Side-chain changes in a nanobody against a DUF3781 protein

The target is a DUF3781 domain-containing protein from Bacillota.

Target sequence: MNQHPLITNIESLHTTSLGVQRIKRNLPICCDDVVAYCKDSILQKHAVIYKQGKNWYCESDGAIWTINAHSYTIITAHLL

Starting nanobody, numbered sequentially along the chain: QLQLVESGGGLVQAGGSMRLSCAASGTIGNYIMGWHRQAPGKQRELVAKIGGSGTYYDDSVKGRFTISRDNTKNTVYLQMNSLKVEDTAVYYCAAIDLGNDDLEYWGQGTQVTVSS

This is the structural model for those sequences.
């Protein structure tokens, strides 16, 4: 069974204080747990995941998440 | 440092079509690419954006304009159909680095003039 590595490693997702700051600045979310929000977004049936360079990118619900593919650190997010 | 160069602008009659191109100096796969426009006396406004697969269009152009990208050519396109006089503006290509929030890159702009 082939599962996407980002899905397989979803419990390794984490972020930094700078990552929290970037995500809250760029996305219209009102919750404090940006990591949980990211996990929920990645798990959506319509999520599109691709790799470029050292990062996974996940497009879901009008947002793009940037995640380091080695450490599973959520770097930032952007509205599309 | 990414450089962006727009081309394809010019004069076109209302109802006509035009395709803009934006050539990037390097790999664009890690960028949100977009088109903005600025009409005389108005603020610059977002027209369309494209990520890896997802797109966004301003309501004023939805159904008439199509953004696309060719990562092998490091090029982004804006196909503009059913052009209206209000589409007259300078069109700018922009790139937002998905890995670095502080980096935006802009082209010099290309003039699109729609005559009635």
């Amino acid at each position: 069974m082939n599962q996407h590595p980002l899905i397989t490693n979803i419990e390794s997702l984490h972020t930094t204080s700078l990552g929290v700051q970037r995500i809250k600045r760029n996305l219209p979310i009102c919750c404090d747990d940006v990591v949980a929000y990211c996990k929920d977004s990645i798990l959506q049936k319509h999520a599109v995941i691709y790799k470029q360079g050292k990062n996974w990118y996940c497009e879901s619900d009008g947002a793009i998440w940037t995640i380091n593919a080695h450490s599973y650190t959520i770097i930032t997010a952007h509205l599309l | 440092q990414l450089q962006l160069v727009e081309s394809g602008g010019g004069l076109v009659q209302a109802g006509g079509s035009m395709r803009l191109s934006c050539a990037a100096s390097g790999t664009i796969g890690n960028y949100i690419m977009g088109w903005h426009r600025q009409a005389p006396g108005k603020q610059r406004e977002l027209v369309a954006k494209i990520g890896g697969s997802g797109t966004y269009y301003d309501d004023s152009v939805k159904g008439r304009f199509t953004i696309s990208r060719d990562n092998t050519k490091n090029t982004v396109y804006l196909q503009m159909n059913s052009l209206k006089v209000e589409d007259t503006a300078v069109y700018y290509c922009a790139a937002i680095d998905l890995g670095n929030d502080d980096l935006e890159y802009w082209g010099q702009g290309t003039q699109v003039t729609v005559s009635s």

All structures and outcomes here are computed predictions, not measurements.

Trial 1 makes two changes in CDR2, Ser53Arg and Gly54Leu. Both old residues hydrogen-bond to target Glu59 through their backbones, and the serine adds a side-chain bond. The variant is predicted to bind better and becomes the working design. The backbone bonds survive, while Arg53 lies against target Val48 and Leu54 against target Glu59, Gly62 and Leu80. Added packing probably outweighs the lost serine bond, though neither change can be credited alone.

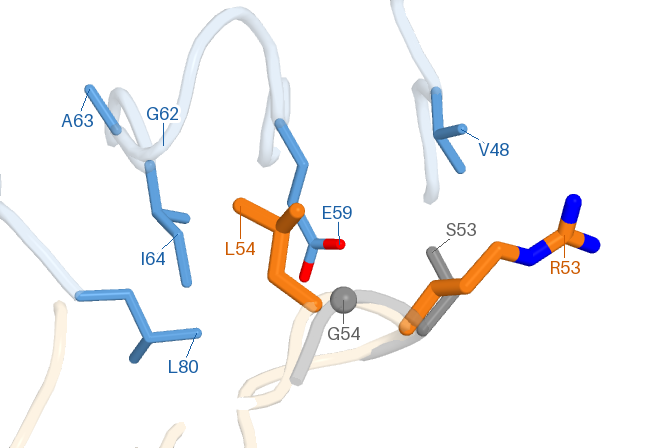
Ser53Arg and Gly54Leu near target Val48, Glu59, Gly62 and Leu80, with old side chains gray, new ones orange and target residues blue. These views use one predicted model apiece and draw its polar contacts as dashes; the text follows the consensus of the predictions, so the two can differ.

Trial 2 pairs Lys49Tyr with Gly51Val in CDR2. Lys49 rests on target Leu80, and Gly51 grazes target Tyr50, Glu59, Ile64 and Leu80. Predicted affinity declines sharply, so both changes are dropped. The binder cannot be placed reliably, leaving no new contacts to read. Either bulkier residue might crowd the interface.

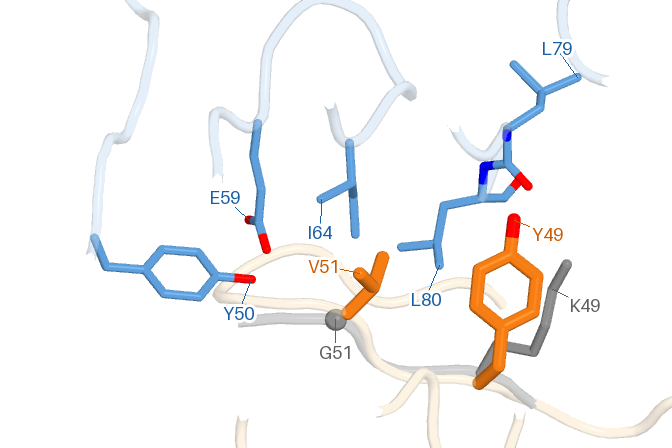
Lys49Tyr and Gly51Val, laid onto the earlier design's pose, near target Tyr50, Glu59, Ile64 and Leu80.

Trial 3 combines Gly52Asn and Asp101Gly. The backbone of Gly52 in CDR2 hydrogen-bonds to target Tyr50 and Glu59. Asp101 in CDR3 forms a salt bridge with target Arg25, touches Arg22 and hydrogen-bonds to Asn26, Thr76 and His78. As modelled, the pair seems to strongly disfavor complex formation and is discarded. No dependable binding arrangement emerges. Losing the aspartate's polar network is a likely cost, but the asparagine may also contribute.

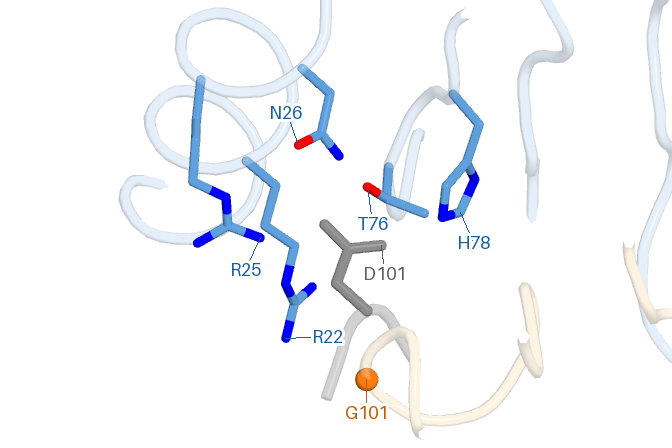
Asp101Gly, laid onto the earlier design's pose, near target Arg25, Asn26, Thr76 and His78.

Trial 4 tries Asn30Arg with Asp101Glu. Asn30 in CDR1 brushes target Gln52 and Tyr57, while Asp101 holds the network just described. The variant is expected to be far less able to bind and is set aside. Its placement is uncertain. Glutamate keeps the charge but may overshoot its partners, although the arginine could equally be responsible.

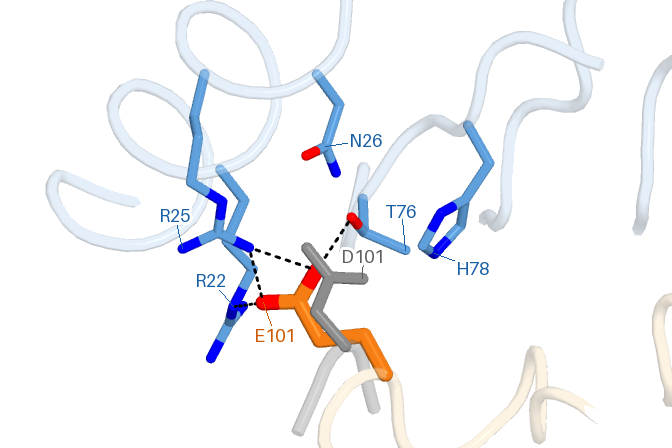
Asp101Glu near target Arg22, Arg25, Asn26, Thr76 and His78.

Trial 5 is Leu98Thr in CDR3. The leucine nestles against target Tyr57, Ile64 and His78, with a backbone hydrogen bond to Thr66. The predicted effect on binding is negative, so leucine stays. Threonine keeps the backbone bond and His78 contact but loses Tyr57 and Ile64, probably being too short and polar for that patch. Nearby, binder Ile96 gains contact with His78, binder Asp102 takes over target Arg25 and Asn26 from Asp101, and Asp101 loses its bond to target Thr76.

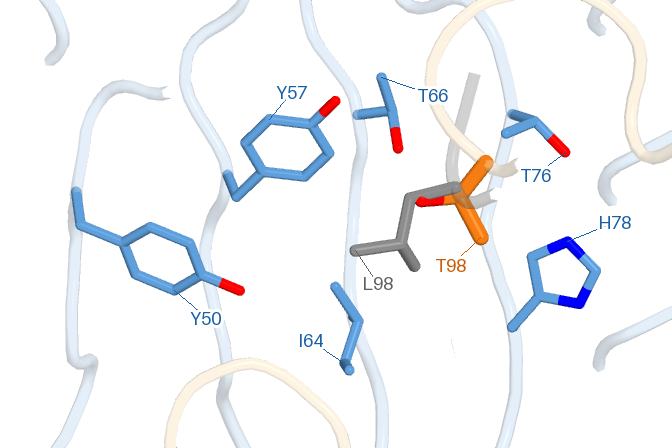
Leu98Thr near target Tyr57, Ile64, Thr66 and His78.

Trial 6 joins Gly52Trp with Ile96Tyr. Gly52 bonds to target Tyr50 and Glu59, and Ile96 in CDR3 just reaches target His78. This binder is predicted to bind much worse, and neither change is kept. The complex cannot be modelled with confidence. One or both aromatic rings may lack room.

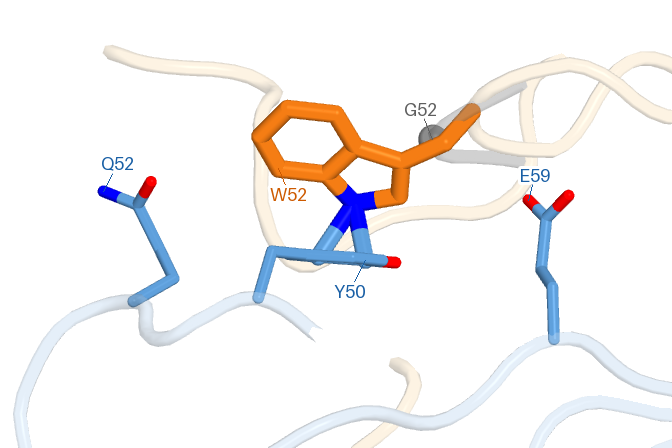
Gly52Trp near target Tyr50, Gln52 and Glu59.

Trial 7 is Ile50His, at a CDR2 residue that only skims target Leu80. Computed affinity falls steeply, and isoleucine stays. There is no trustworthy placement, and so faint a contact does not explain the loss. Perhaps the polar histidine unsettles the nanobody's own packing.

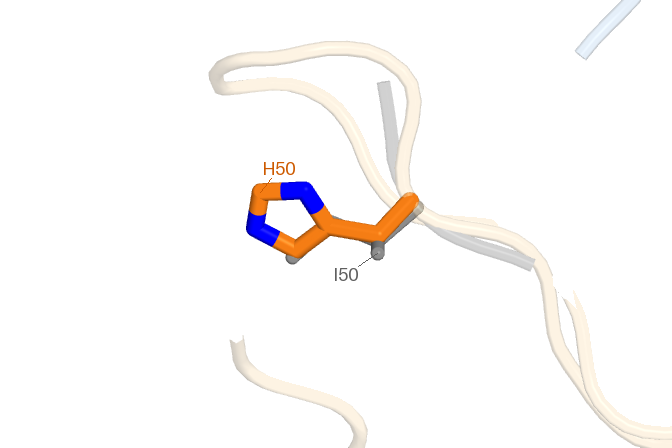
Ile50His, with no target residue close enough to be drawn.

Trial 8 is Gly99Val in CDR3, where glycine lightly touches target Thr66 and Ile75. Relative to the working design, it is predicted to favor complex formation and is carried forward. Valine also reaches target Asn55, Tyr57 and Thr76, but every contact remains light. It may fill a little space or stiffen the loop.

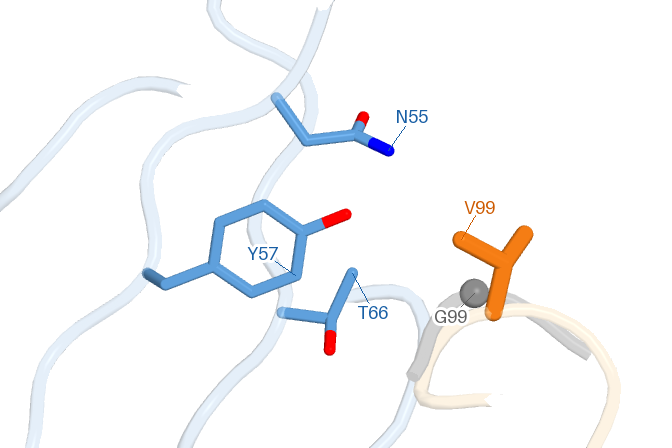
Gly99Val near target Asn55, Tyr57 and Thr66.

Trial 9 is Ile32Trp in CDR1. The isoleucine sits against target Ile64, His78 and Leu80. The change is expected to leave the nanobody much less able to bind and is dropped. No convincing docked arrangement results, which suggests that the indole is too large for a space that suits isoleucine.

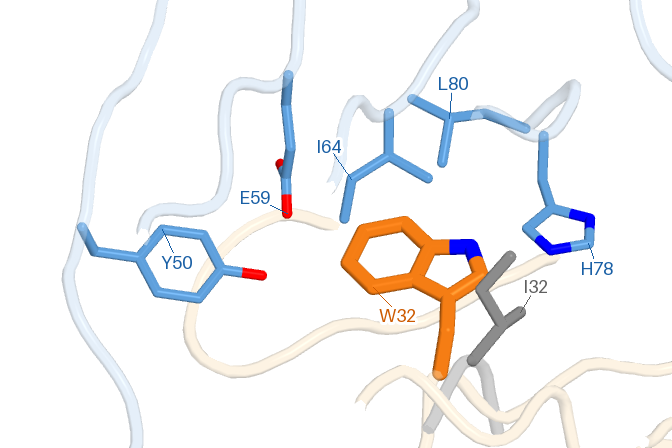
Ile32Trp near target Ile64, His78 and Leu80.

Trial 10 is Gly52Ser, at the glycine whose backbone bonds to target Tyr50 and Glu59. The modelled effect on binding is strongly negative, so glycine stays. Serine retains the Glu59 bond but presses against Tyr50 without bonding to it. Even a small side chain apparently disturbs this close backbone approach.

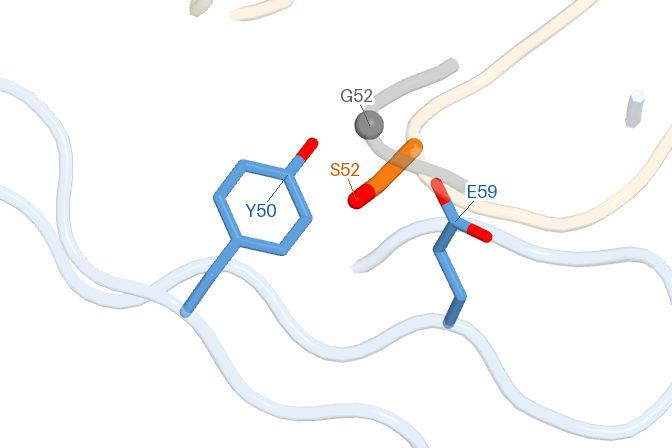
Gly52Ser near target Tyr50 and Glu59.

Trial 11 makes Gly52Asp at the same contact with target Tyr50 and Glu59. The variant is predicted to bind far worse and is discarded. Aspartate also keeps the Glu59 bond and trades the Tyr50 bond for simple contact. Repulsion from Glu59 could contribute, but the result with neutral serine points to limited room or backbone shape.

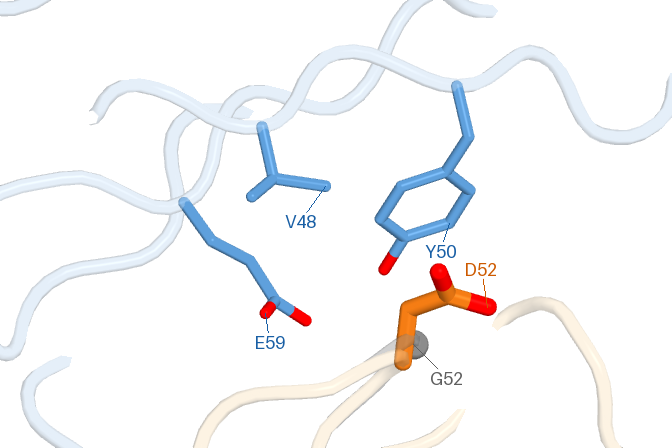
Gly52Asp near target Val48, Tyr50 and Glu59.

Trial 12 is Arg53Glu. The arginine leans on target Val48 and bonds through its backbone to target Glu59. Predicted affinity holds roughly steady, and the working design keeps arginine. Glutamate makes both contacts, although binder Asp101 slips away from target Arg22. Charge seems to matter little at position 53, probably because either side chain's carbon stem can cover Val48.

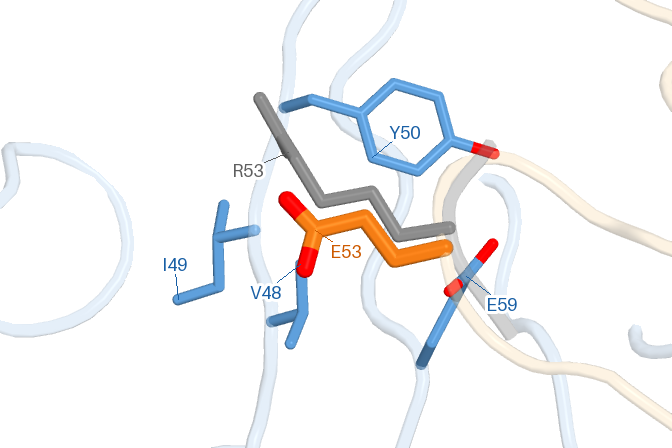
Arg53Glu near target Val48, Tyr50 and Glu59.

Trial 13 is Asn30Val, replacing a residue in marginal contact with target Gln52 and Tyr57. As modelled, it appears to disfavor complex formation heavily, so asparagine stays. Valine actually sits more firmly against Gln52, so the contacts do not explain the result. Asparagine might help shape CDR1.

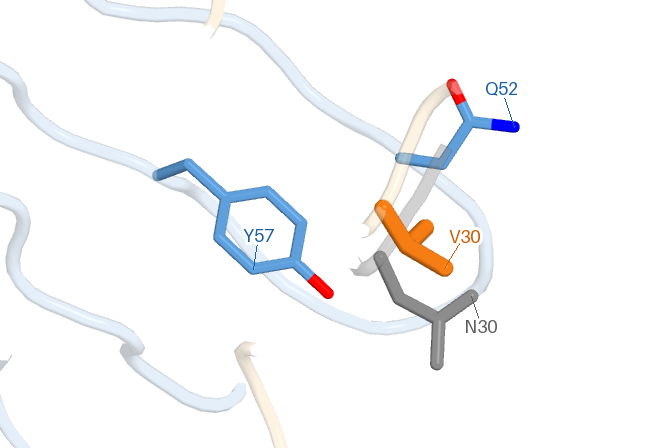
Asn30Val near target Gln52 and Tyr57.

Trial 14 is Tyr56Lys in CDR2, where the ring rests against target Leu80. The variant is expected to be better able to bind and becomes the working design. Lysine preserves that contact and adds a hydrogen bond to the backbone of Leu80, the last residue of the target chain shown. Its carbon stem and positive tip probably suit a nonpolar residue with exposed backbone oxygen.

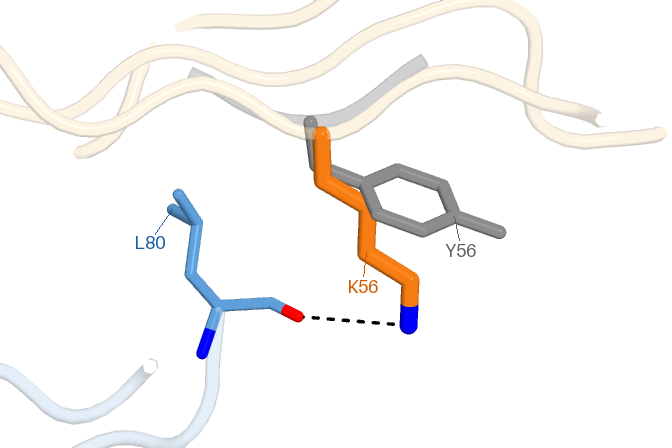
Tyr56Lys near target Leu80.

Trial 15 applies Gly52Asp with Lys56 now present, the glycine still bonding to target Tyr50 and Glu59. The computed effect on binding is strongly negative, and glycine is retained. Again the Glu59 bond persists and the Tyr50 bond gives way to packing, while binder Asp101 loses contact with target Arg22. The lysine does not appear to relax the constraint here.

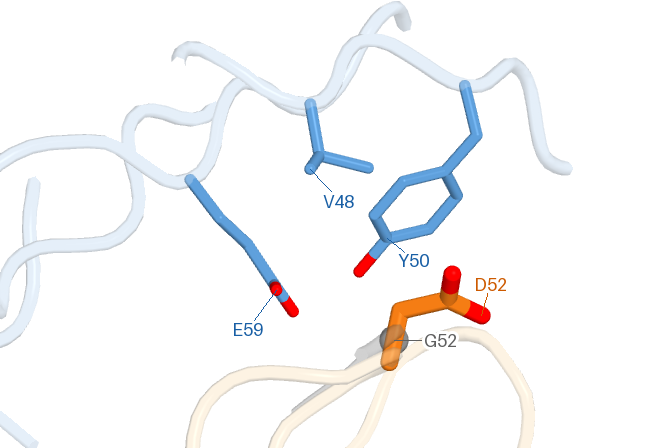
Gly52Asp beside target Val48, Tyr50 and Glu59.

Trial 16 is Thr27Asn in CDR1, where threonine grazes target Gln52. The nanobody is predicted to bind about the same, and threonine stays. Asparagine makes an equally faint contact, consistent with a peripheral position that accepts either small polar residue.

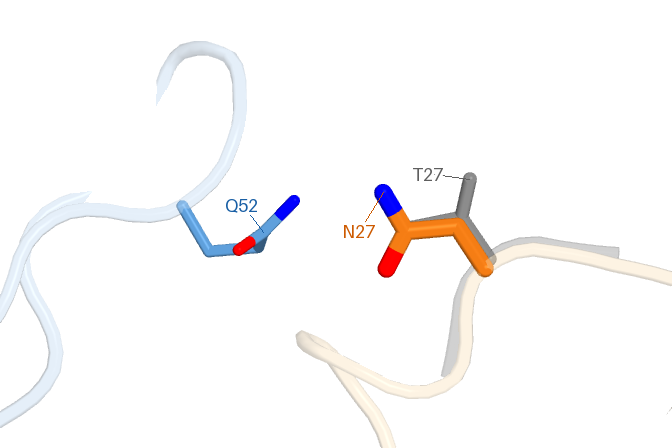
Thr27Asn near target Gln52.

Trial 17 is Leu54Phe. The leucine contacts target Glu59, Gly62 and Leu80 and bonds to Glu59 through its backbone. Expected affinity drops a long way, so leucine remains. The variant has no reliable position on the target. A wider, rigid ring may not fit where leucine does.

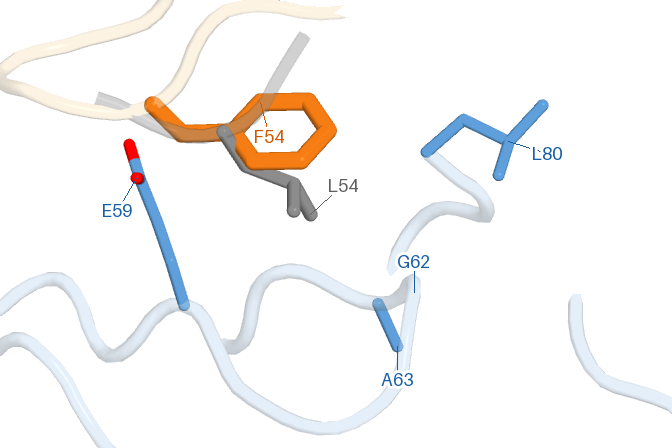
Leu54Phe near target Glu59, Gly62 and Leu80.

Trial 18 is Asp101His, replacing the partner of target Arg22, Arg25, Asn26, Thr76 and His78. It is predicted to strongly disfavor complex formation and is dropped. Histidine still hydrogen-bonds to Asn26 and His78 and touches Thr76, but the Arg25 salt bridge, Thr76 bond and Arg22 contact are gone. This arginine-bearing helix probably prefers a compact, negatively charged partner.

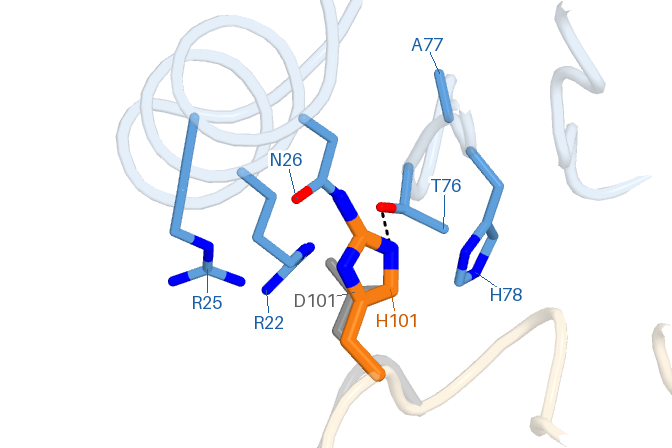
Asp101His near target Arg22, Arg25, Asn26, Thr76 and His78.

Trial 19 is Ile50Tyr, at the binder residue that skims target Leu80. The variant is expected to be about as able to bind, and isoleucine is kept. Tyrosine also only skims Leu80. Elsewhere, binder Asn30 gains a hydrogen bond to target Tyr57, Arg53 meets target Tyr50, Leu54 moves from target Gly62 and Leu80 to Val48, and Asp101 leaves target Arg22. These shifts may cancel, and size alone seems unlikely to explain the earlier histidine result at this position.

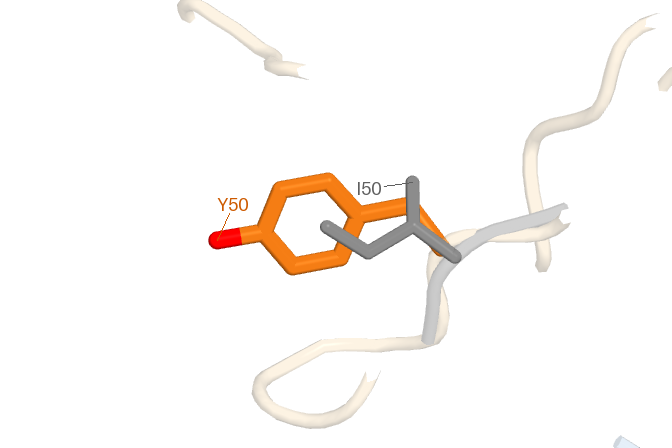
Ile50Tyr, with no target residue close enough to be drawn.

The best design overall carries Ser53Arg, Gly54Leu, Tyr56Lys and Gly99Val. It is predicted to bind far better than the start, with moderate confidence in the modelled interface.

Final sequence: QLQLVESGGGLVQAGGSMRLSCAASGTIGNYIMGWHRQAPGKQRELVAKIGGRLTKYDDSVKGRFTISRDNTKNTVYLQMNSLKVEDTAVYYCAAIDLVNDDLEYWGQGTQVTVSS

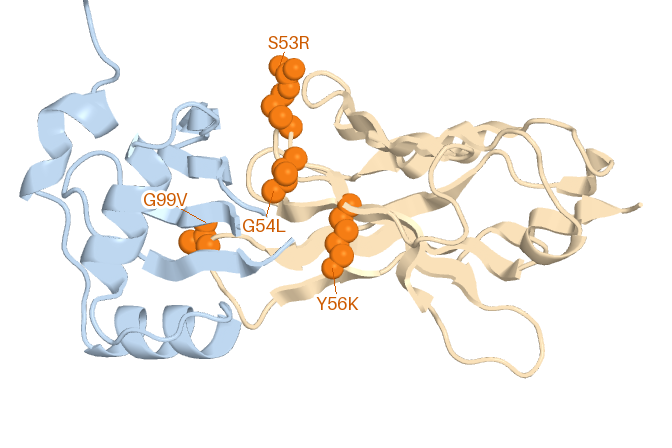
The final complex, with the target pale blue, the binder pale orange and side chains that differ from the start as orange spheres.

For this target, the predictions favor a CDR2 backbone held close to target Tyr50 and Glu59, with glycine at binder position 52, and a CDR3 aspartate at 101 facing target Arg25 and its polar neighbors. They also favor medium-sized aliphatic side chains on the binder: Ile32 and Leu98 against target Ile64 and His78, Leu54 near target Leu80, and valine over glycine at 99. Lysine at binder position 56 offers Leu80 both packing and a hydrogen bond, while position 53 accepts a long side chain of either charge.

On the binder, the predictions argue against adding a side chain at 52, replacing Asp101, swapping Leu98 for a smaller polar residue, or putting large rings at 32 or 54. Lightly contacting positions also need care, since valine at 30 and histidine at 50 both carry large predicted costs to binding.